The target is NADH dehydrogenase subunit E from bacteria.

Target sequence: MNISVCIGSSCHLKGSYDIINVFKRMIAQNQLAEQVNLSASFCLGKCQQGVAVRIDDEIVTGVNPENAEEIFREKVMKELQ

Starting antibody Fv, with each chain numbered sequentially: VH: QVQLQQSGAEVKKPGSSVKVSCKASGGSFRDYVMSWVRQAPGQGLEWMGGISPKSGTTNYAQKFQGRVTITADESTSTAYMELSSLRSEDTAVYYCAQAAPRTGAFLYWGKGTLVTVSS VL: SYVLTQPPSASGTPGQRVAISCSGSNSNIGDADVHWYQQLPGAAPKLLIYSQDLRMSGVPDRFSGSNSGTSASLAISRLQSEDEADYYCAAYFSEENIIVFGGGTKVTVL

Modelled complex:
Amino acid sequence: MNISVCIGSSCHLKGSYDIINVFKRMIAQNQLAEQVNLSASFCLGKCQQGVAVRIDDEIVTGVNPENAEEIFREKVMKELQ
Amino acid sequence: QVQLQQSGAEVKKPGSSVKVSCKASGGSFRDYVMSWVRQAPGQGLEWMGGISPKSGTTNYAQKFQGRVTITADESTSTAYMELSSLRSEDTAVYYCAQAAPRTGAFLYWGKGTLVTVSS
Amino acid sequence: SYVLTQPPSASGTPGQRVAISCSGSNSNIGDADVHWYQQLPGAAPKLLIYSQDLRMSGVPDRFSGSNSGTSASLAISRLQSEDEADYYCAAYFSEENIIVFGGGTKVTVL
Repeated sequence: MNISVCIGSSCHLKGSYDIINVFKRMIAQNQLAEQVNLSASFCLGKCQQGVAVRIDDEIVTGVNPENAEEIFREKVMKELQ
Repeated sequence: QVQLQQSGAEVKKPGSSVKVSCKASGGSFRDYVMSWVRQAPGQGLEWMGGISPKSGTTNYAQKFQGRVTITADESTSTAYMELSSLRSEDTAVYYCAQAAPRTGAFLYWGKGTLVTVSS
Repeated sequence: SYVLTQPPSASGTPGQRVAISCSGSNSNIGDADVHWYQQLPGAAPKLLIYSQDLRMSGVPDRFSGSNSGTSASLAISRLQSEDEADYYCAAYFSEENIIVFGGGTKVTVL
């Protein structure tokens, strides 16, 4: 599973750094390092409501530090089961 | 889609000044620290300083303090770097780059402006 | 004053692994975010590794970053001829509000 967090445009101001750290923690705590590849990408202005995160072929918008853990459980861990 | 367009190459005499421009398009201008990084021929990258266009706050590397002035114009999305009292060792390629304020990562780079200082 | 130290050069044959260290003043880089840039001949630098270990999208998985708390490292596995470039670490020291580049490492593919 490939996860890419947008760090470009306005995403760096809307919490992309903190979201990356939440995802790193979730990956480490759940021993997902061999199943999940976390990367960063440039965003083309899709950060109006929050950070854009690509999970495989899906773009999830509206991500922020407060909902990042929930999004990881719903979109990543649920799919790995 | 973010592009940083720099002004053209310049040839300068020692003791003069140079002012290089960097115009941003395809992204937010005020949300990044517009930074300047130079590279002398065959040498490494050297951070000179930057400006937050949002606040107008500047920050300069100690080596260039007193010789460099960085400004920004939000209405044209353009930053400027002026280096005064030029010497031959100031011969370099001067890059503008947009840095993420929290981490200092240079996300976007201009193509560079060659400044040659010769007598 | 803050200095990031890199070896001036590294080399390998195709298929080998090359690692580049980046160590800070007093060997304490652990709280700073360290980024890696690749500069191909004649080109502007580009961001390669963000925040210690995140590859930028489009960077091959044979590039990896790591951080030990006293230094950072960039590794290139399965070395290829197109990896011949200059590599720079950089860090933002937020208390001092300065950005520091390492001296750069020229990678040669033999």

All structures and binding effects described here come from computational prediction, and none has been measured.

## Light-chain Leu54 to aspartate

Light-chain Leu54, in CDR-L2, rests against the target's Ile20, Lys24, Leu38 and Ser39. With a lysine so close, what happens if p.Leu54Asp puts a negative charge here?

Predicted binding is far weaker, so the starting design remains the template, the best design so far and the basis for the next variant. The variant cannot be placed reliably on the target, which leaves no new contacts to read. Aspartate probably pays heavily to shed its water beside Ile20 and Leu38, while supplying little of leucine's nonpolar surface.

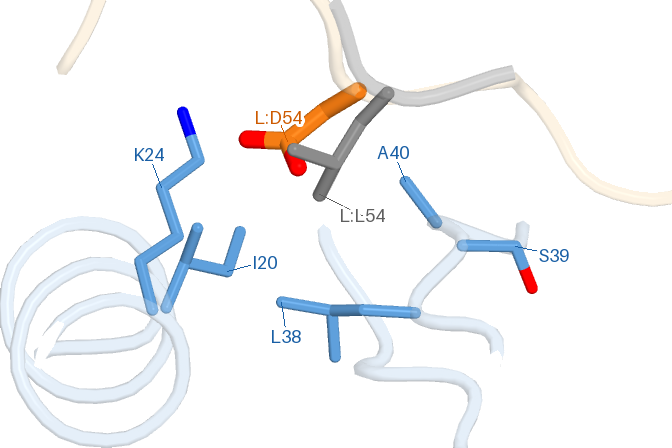
Light-chain p.Leu54Asp, laid onto the template's pose near target Ile20, Lys24, Leu38, Ser39 and Ala40, with the old side chain gray, the new one orange and target residues blue. Each close-up shows one of several predicted models, with close polar atoms joined by dashes; the discussion ignores those that don't recur across predictions.

## Light-chain Asp53 to tryptophan

Next door, light-chain Asp53 forms a salt bridge with the target's Lys24. How does p.Asp53Trp, which trades that charge for a broad aromatic ring, compare?

The change is expected to hurt, and the template stays. Trp53 lies against target Ile20, Lys24 and Leu38, and light-chain Leu54 reaches target Ala40. But the salt bridge is gone, light-chain Tyr50 leaves target Ile20, and heavy-chain Asp31 and Pro101 lose contacts with target His12. The added surface apparently does not repay the lost charge pair and the disturbance elsewhere.

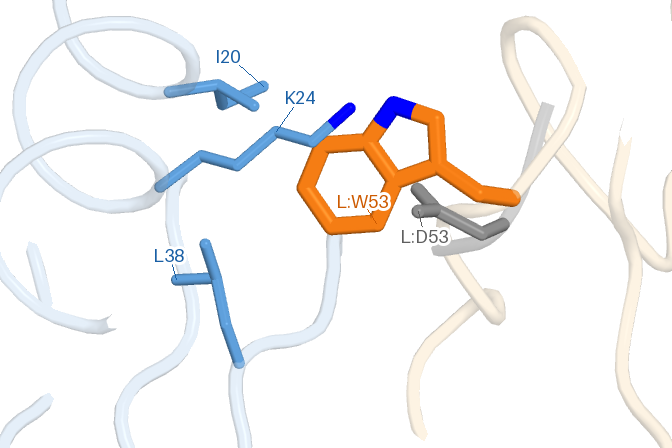
Light-chain p.Asp53Trp with target Ile20, Lys24 and Leu38.

## Heavy-chain Asp31 and light-chain Arg55

Heavy-chain Asp31, in CDR-H1, touches the target's Leu13 and hydrogen-bonds through its backbone to His12. Light-chain Arg55 hydrogen-bonds to target Asn37 and pairs backbone to backbone with Ala40. What follows when p.Asp31Tyr and p.Arg55Phe make both aromatic?

The pair is computed to be strongly unfavorable and is dropped. Tyr31 keeps Leu13 and Phe55 keeps the backbone pairing, but the bonds to His12 and Asn37 disappear. New hydrogen bonds, from heavy-chain Ser28 to target Ser9 and from light-chain Tyr50 to His12, seem not to compensate. The lost polar contacts may explain the result, though neither change can be blamed individually.

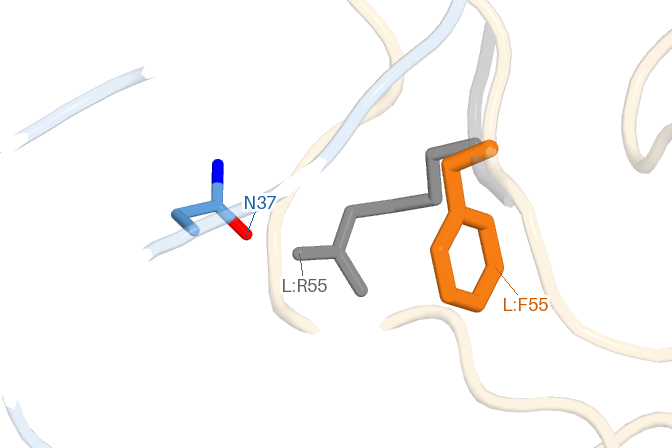
Light-chain p.Arg55Phe with target Asn37.

## Light-chain Met56 to isoleucine

Light-chain Met56 stretches across the target's Ile7, Ala40, Ser41 and Phe42. What does the shorter, branched side chain of p.Met56Ile do in its place?

It is predicted to strengthen binding, and this variant becomes the template. Ile56 touches only Phe42, but light-chain Leu47 now meets that ring too, and light-chain Ser51 gains a hydrogen bond to target Lys24. Heavy-chain Asp31 and Tyr32 lose contacts with target His12. The contacts alone do not explain the gain; perhaps a compact, less flexible side chain lets the light chain settle around Phe42.

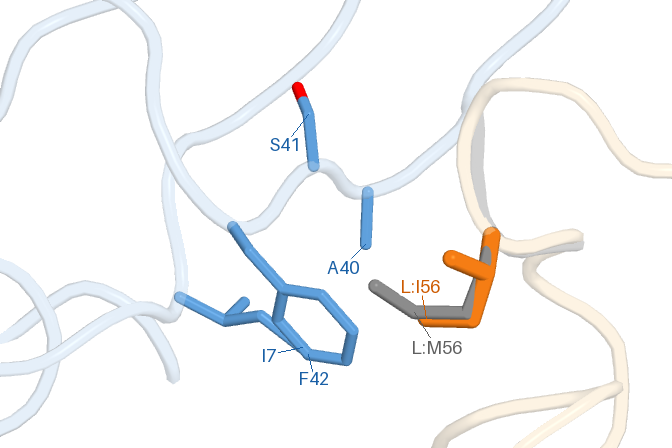
Light-chain p.Met56Ile with target Ile7, Ala40, Ser41 and Phe42.

## Heavy-chain Ala100 and light-chain Leu54

Heavy-chain Ala100, in CDR-H3, touches the target's His12, while light-chain Leu54 now meets Ile20, Leu38 and Ser39. How do p.Ala100Thr and p.Leu54Ile, both adding a branch near the backbone, fare together?

Predicted binding is stronger, and both changes enter the template. Thr100 stays against His12, and Ile54 extends leucine's contacts to target Lys24 and Ala40. Hydrogen bonds from heavy-chain Tyr108 to target Ser9 and from light-chain Ser51 to Lys24 are lost. A better nonpolar fit at position 54 is plausible, but this variant cannot divide the credit.

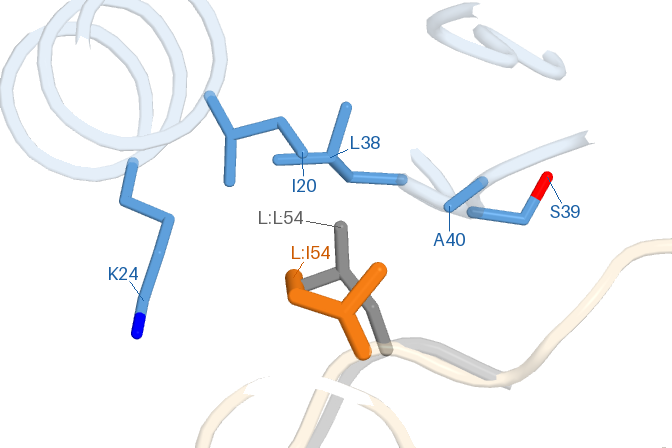
Light-chain p.Leu54Ile with target Ile20, Lys24, Leu38, Ser39 and Ala40.

## Heavy-chain Thr100 to glutamate

Heavy-chain Thr100 sits against the target's His12. Does a longer, negatively charged side chain, from p.Thr100Glu, make a difference beside a histidine?

Predicted binding hardly moves, and the template keeps threonine. Glu100 gives up His12 and only grazes target Ile7. This suggests that the contact between position 100 and His12 contributes little.

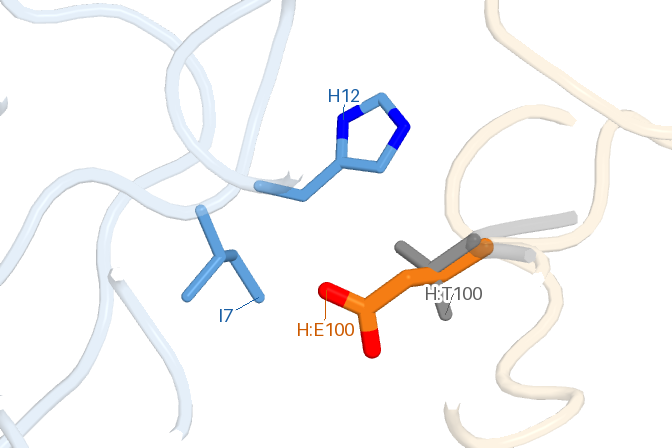
Heavy-chain p.Thr100Glu with target Ile7 and His12.

## Heavy-chain Thr100 to valine

Valine has nearly threonine's shape, with a methyl in place of the hydroxyl. What does p.Thr100Val do where heavy-chain Thr100 meets the target's His12?

The change is computed to be neutral, so the template stands. Val100 touches His12 just as threonine does, and the hydroxyl appears dispensable.

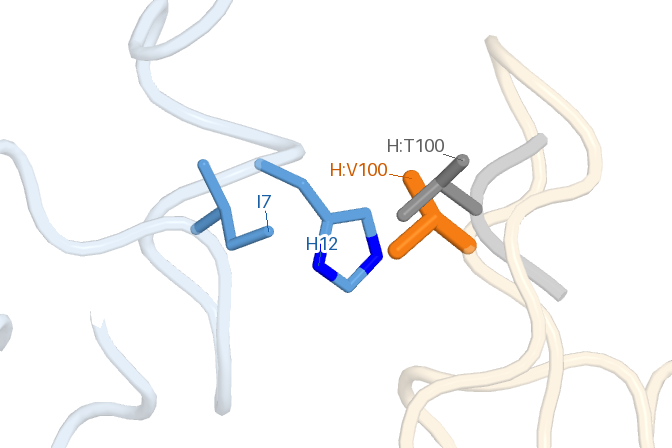
Heavy-chain p.Thr100Val with target Ile7 and His12.

## Heavy-chain Thr100 and light-chain Ser57

Light-chain Ser57 pairs its backbone with the target's Ala40 and touches Ser41. What if p.Ser57Thr adds a methyl there, while p.Thr100Ser removes one from the heavy-chain residue beside target His12?

Together they are expected neither to help nor to hurt, and neither is kept. Ser100 merely brushes His12. Thr57 retains serine's contacts and adds hydrogen bonds to target Ser4, Ser39 and the Ala40 backbone. Such bonds may only replace those made with water, although opposing effects of the two changes could also cancel.

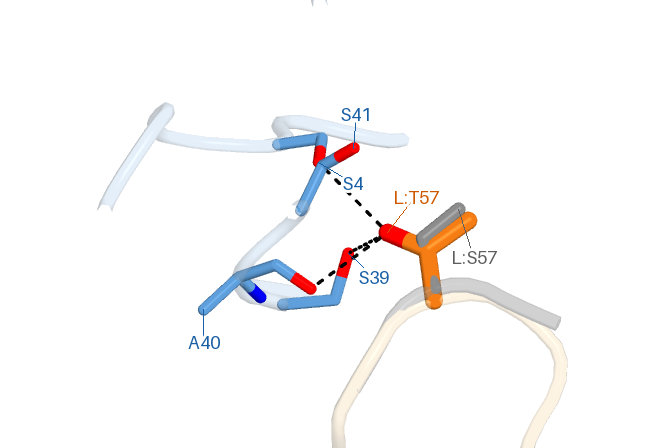
Light-chain p.Ser57Thr with target Ser4, Ser39, Ala40 and Ser41.

## Heavy-chain Pro101 and light-chain Ile54

Heavy-chain Pro101 leans on the target's His12 and Leu13, and light-chain Ile54 covers Ile20, Lys24, Leu38, Ser39 and Ala40. What comes of making both small and polar with p.Pro101Ser and p.Ile54Ser?

This is predicted to weaken binding greatly, and the template is unchanged. Ser101 makes a backbone hydrogen bond to His12 and Ser54 bonds to Lys24, but the snug nonpolar contacts vanish at both sites. The result agrees with the earlier aspartate in suggesting that position 54 needs a hydrophobic side chain. Losing proline's rigidity could also contribute.

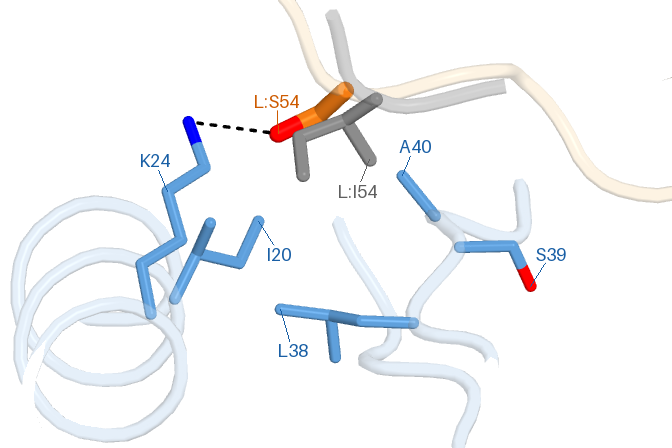
Light-chain p.Ile54Ser with target Ile20, Lys24, Leu38, Ser39 and Ala40.

## Light-chain Tyr50 to glycine

Light-chain Tyr50 belongs to the framework, yet it contacts the target's Ile7, Tyr17 and Ile20. What happens when p.Tyr50Gly removes its side chain?

Predicted binding becomes much weaker, so tyrosine stays. Gly50 makes no lasting contact with the target. Light-chain Asp33 also loses its hold on target Tyr17, and light-chain Ile54 leaves target Leu38. The ring probably both fills a hydrophobic space and supports its neighbors.

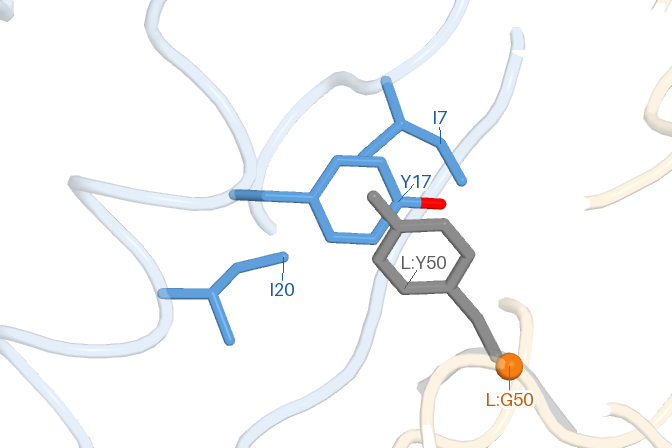
Light-chain p.Tyr50Gly with target Ile7, Tyr17 and Ile20.

## Light-chain Ile56 to tyrosine

Light-chain Ile56 rests on the target's Phe42. How does p.Ile56Tyr, which offers that ring an aromatic partner, turn out?

The change is expected to hurt badly and is not kept. Tyr56 touches target Ile7 and Ser41 instead of Phe42, and heavy-chain Leu107 and light-chain Leu47 both lose Phe42 as well. The bulky ring seems to break up the cluster around it. With isoleucine ahead of both methionine and tyrosine, this site appears to suit a compact aliphatic residue.

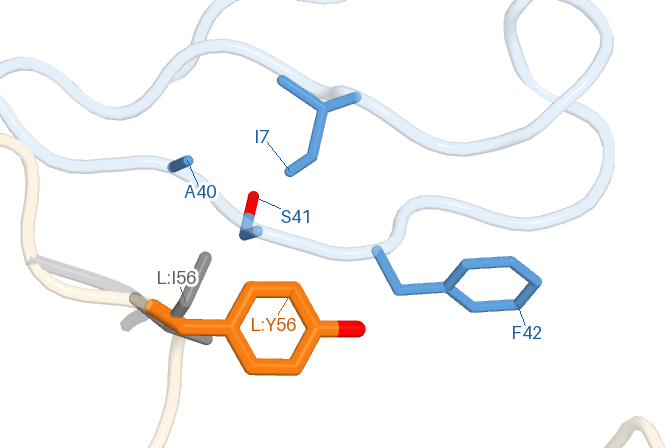
Light-chain p.Ile56Tyr with target Ile7, Ala40, Ser41 and Phe42.

## Light-chain Tyr50 to leucine

Light-chain Tyr50 spans the target's Ile7, Tyr17 and Ile20. What is the effect of p.Tyr50Leu, which keeps a hydrophobic side chain but no ring?

It is computed to be unfavorable, though less so than glycine, and the template holds. Leu50 keeps Ile7 and Tyr17 but misses Ile20. The order of tyrosine, leucine and glycine suggests that filling this space more completely is what matters.

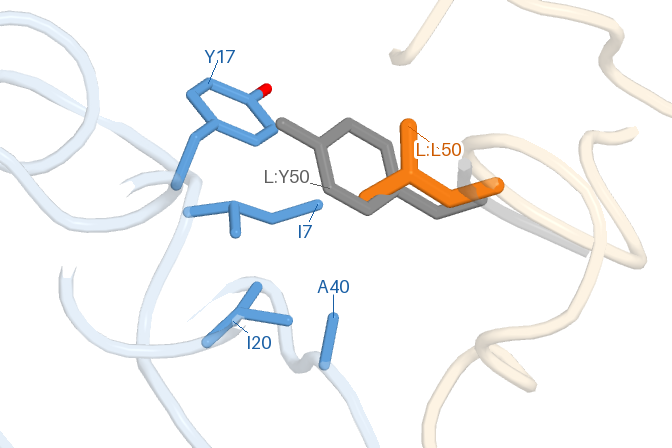
Light-chain p.Tyr50Leu with target Ile7, Tyr17, Ile20 and Ala40.

## Heavy-chain Leu107 and light-chain Asp53

Heavy-chain Leu107, in CDR-H3, touches the target's Ile7 and Phe42, and light-chain Asp53 still pairs with Lys24. What does the current template make of p.Leu107Val combined with p.Asp53Trp?

Predicted binding is weaker, and both changes are set aside. Val107 keeps Phe42 but no longer reaches Ile7. Trp53 lies against Lys24 and target Leu38 without a salt bridge, although light-chain Ser51 regains hydrogen bonds to Lys24. Since the tryptophan was unfavorable alone, it may account for the loss, leaving valine's effect uncertain.

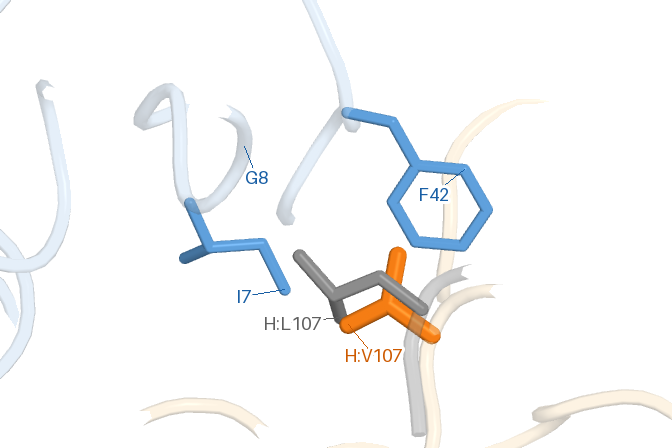
Heavy-chain p.Leu107Val with target Ile7, Gly8 and Phe42.

## Light-chain Asp33 to histidine

Light-chain Asp33, in CDR-L1, both touches and hydrogen-bonds to the target's Tyr17. What happens when p.Asp33His exchanges the carboxylate for an imidazole ring?

The change is expected to help, and the variant becomes the template. His33 lies against Tyr17 without the hydrogen bond, so no added contact explains the gain. A mostly neutral ring may suit the tyrosine's surface better and cost less to take out of water.

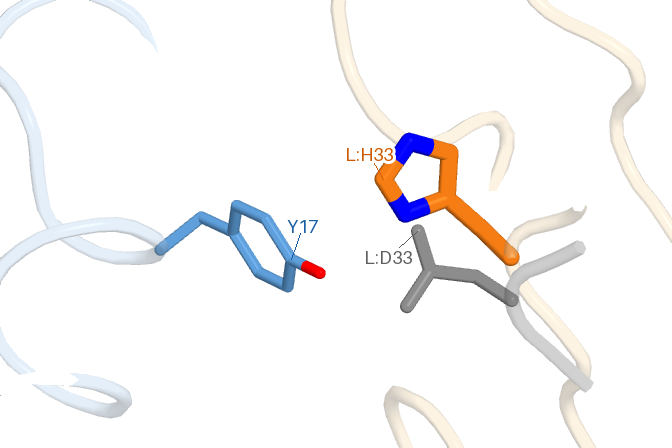
Light-chain p.Asp33His with target Tyr17.

## Heavy-chain Tyr32 and Leu107

Heavy-chain Tyr32 hydrogen-bonds to the backbone of the target's Ser9 and lies against Ser9 and His12, while heavy-chain Leu107 meets Ile7 and Phe42. Where do p.Tyr32Asn and p.Leu107Lys lead?

They are predicted to weaken binding severely, and the template is retained. No trustworthy arrangement of the complex emerges, so new contacts cannot be assigned. Asparagine may be too short to replace tyrosine, and lysine would bring a charge into a hydrophobic cluster; either or both could be responsible.

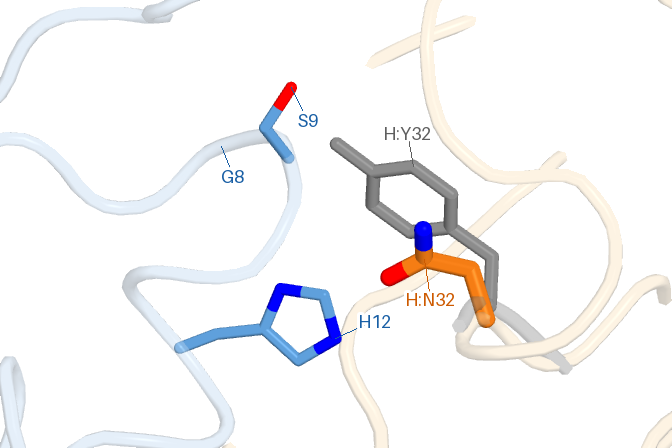
Heavy-chain p.Tyr32Asn, laid onto the template's pose near target Gly8, Ser9 and His12.

## What the predictions favor

The best design carries heavy-chain p.Ala100Thr and light-chain p.Asp33His, p.Leu54Ile and p.Met56Ile. Its interface is confidently modelled, and its predicted binding is far stronger than that of the starting design.

Final sequence: VH: QVQLQQSGAEVKKPGSSVKVSCKASGGSFRDYVMSWVRQAPGQGLEWMGGISPKSGTTNYAQKFQGRVTITADESTSTAYMELSSLRSEDTAVYYCAQATPRTGAFLYWGKGTLVTVSS VL: SYVLTQPPSASGTPGQRVAISCSGSNSNIGDAHVHWYQQLPGAAPKLLIYSQDIRISGVPDRFSGSNSGTSASLAISRLQSEDEADYYCAAYFSEENIIVFGGGTKVTVL

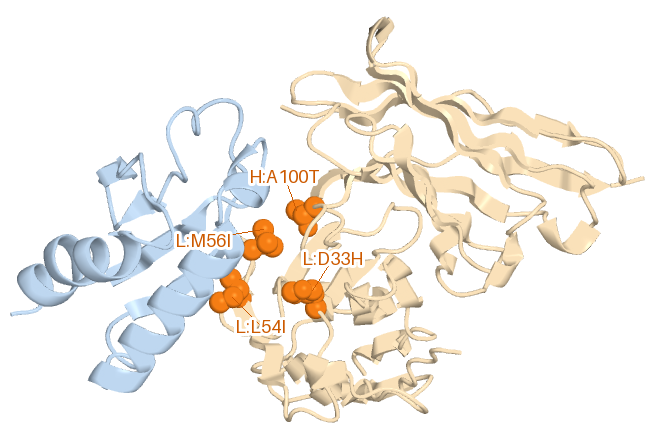
The whole final complex, with the target pale blue, the binder pale orange and the side chains that differ from the start as orange spheres.

The predictions favor well-fitted hydrophobic side chains on the target's Ile7, Ile20, Leu38 and Phe42. On the light chain, that means a large ring at 50, isoleucine or leucine at 54, and compact isoleucine at 56, which shares Phe42 with light-chain Leu47 and heavy-chain Leu107. Beside target Tyr17, histidine is preferred to aspartate at light-chain 33.

Around this core, the favored design keeps salt bridges from light-chain Asp53 to target Lys24 and from heavy-chain Arg102 to target Asp18, though the latter is untested. Light-chain Arg55 and Ser57 pair with the backbone of target Ala40. Heavy-chain Asp31, Tyr32 and Pro101 hold the target's stretch from Ser9 to Leu13 and seem worth keeping, although each is changed only alongside another residue. Heavy-chain position 100 is tolerant.

The predictions argue against a charged or small polar residue at light-chain 54, a smaller side chain at 50, a bulky ring at 56 and tryptophan in place of the salt bridge at 53. At this target, extra contacts or hydrogen bonds alone are a poor guide to predicted binding, and the fit of the hydrophobic core appears to matter more.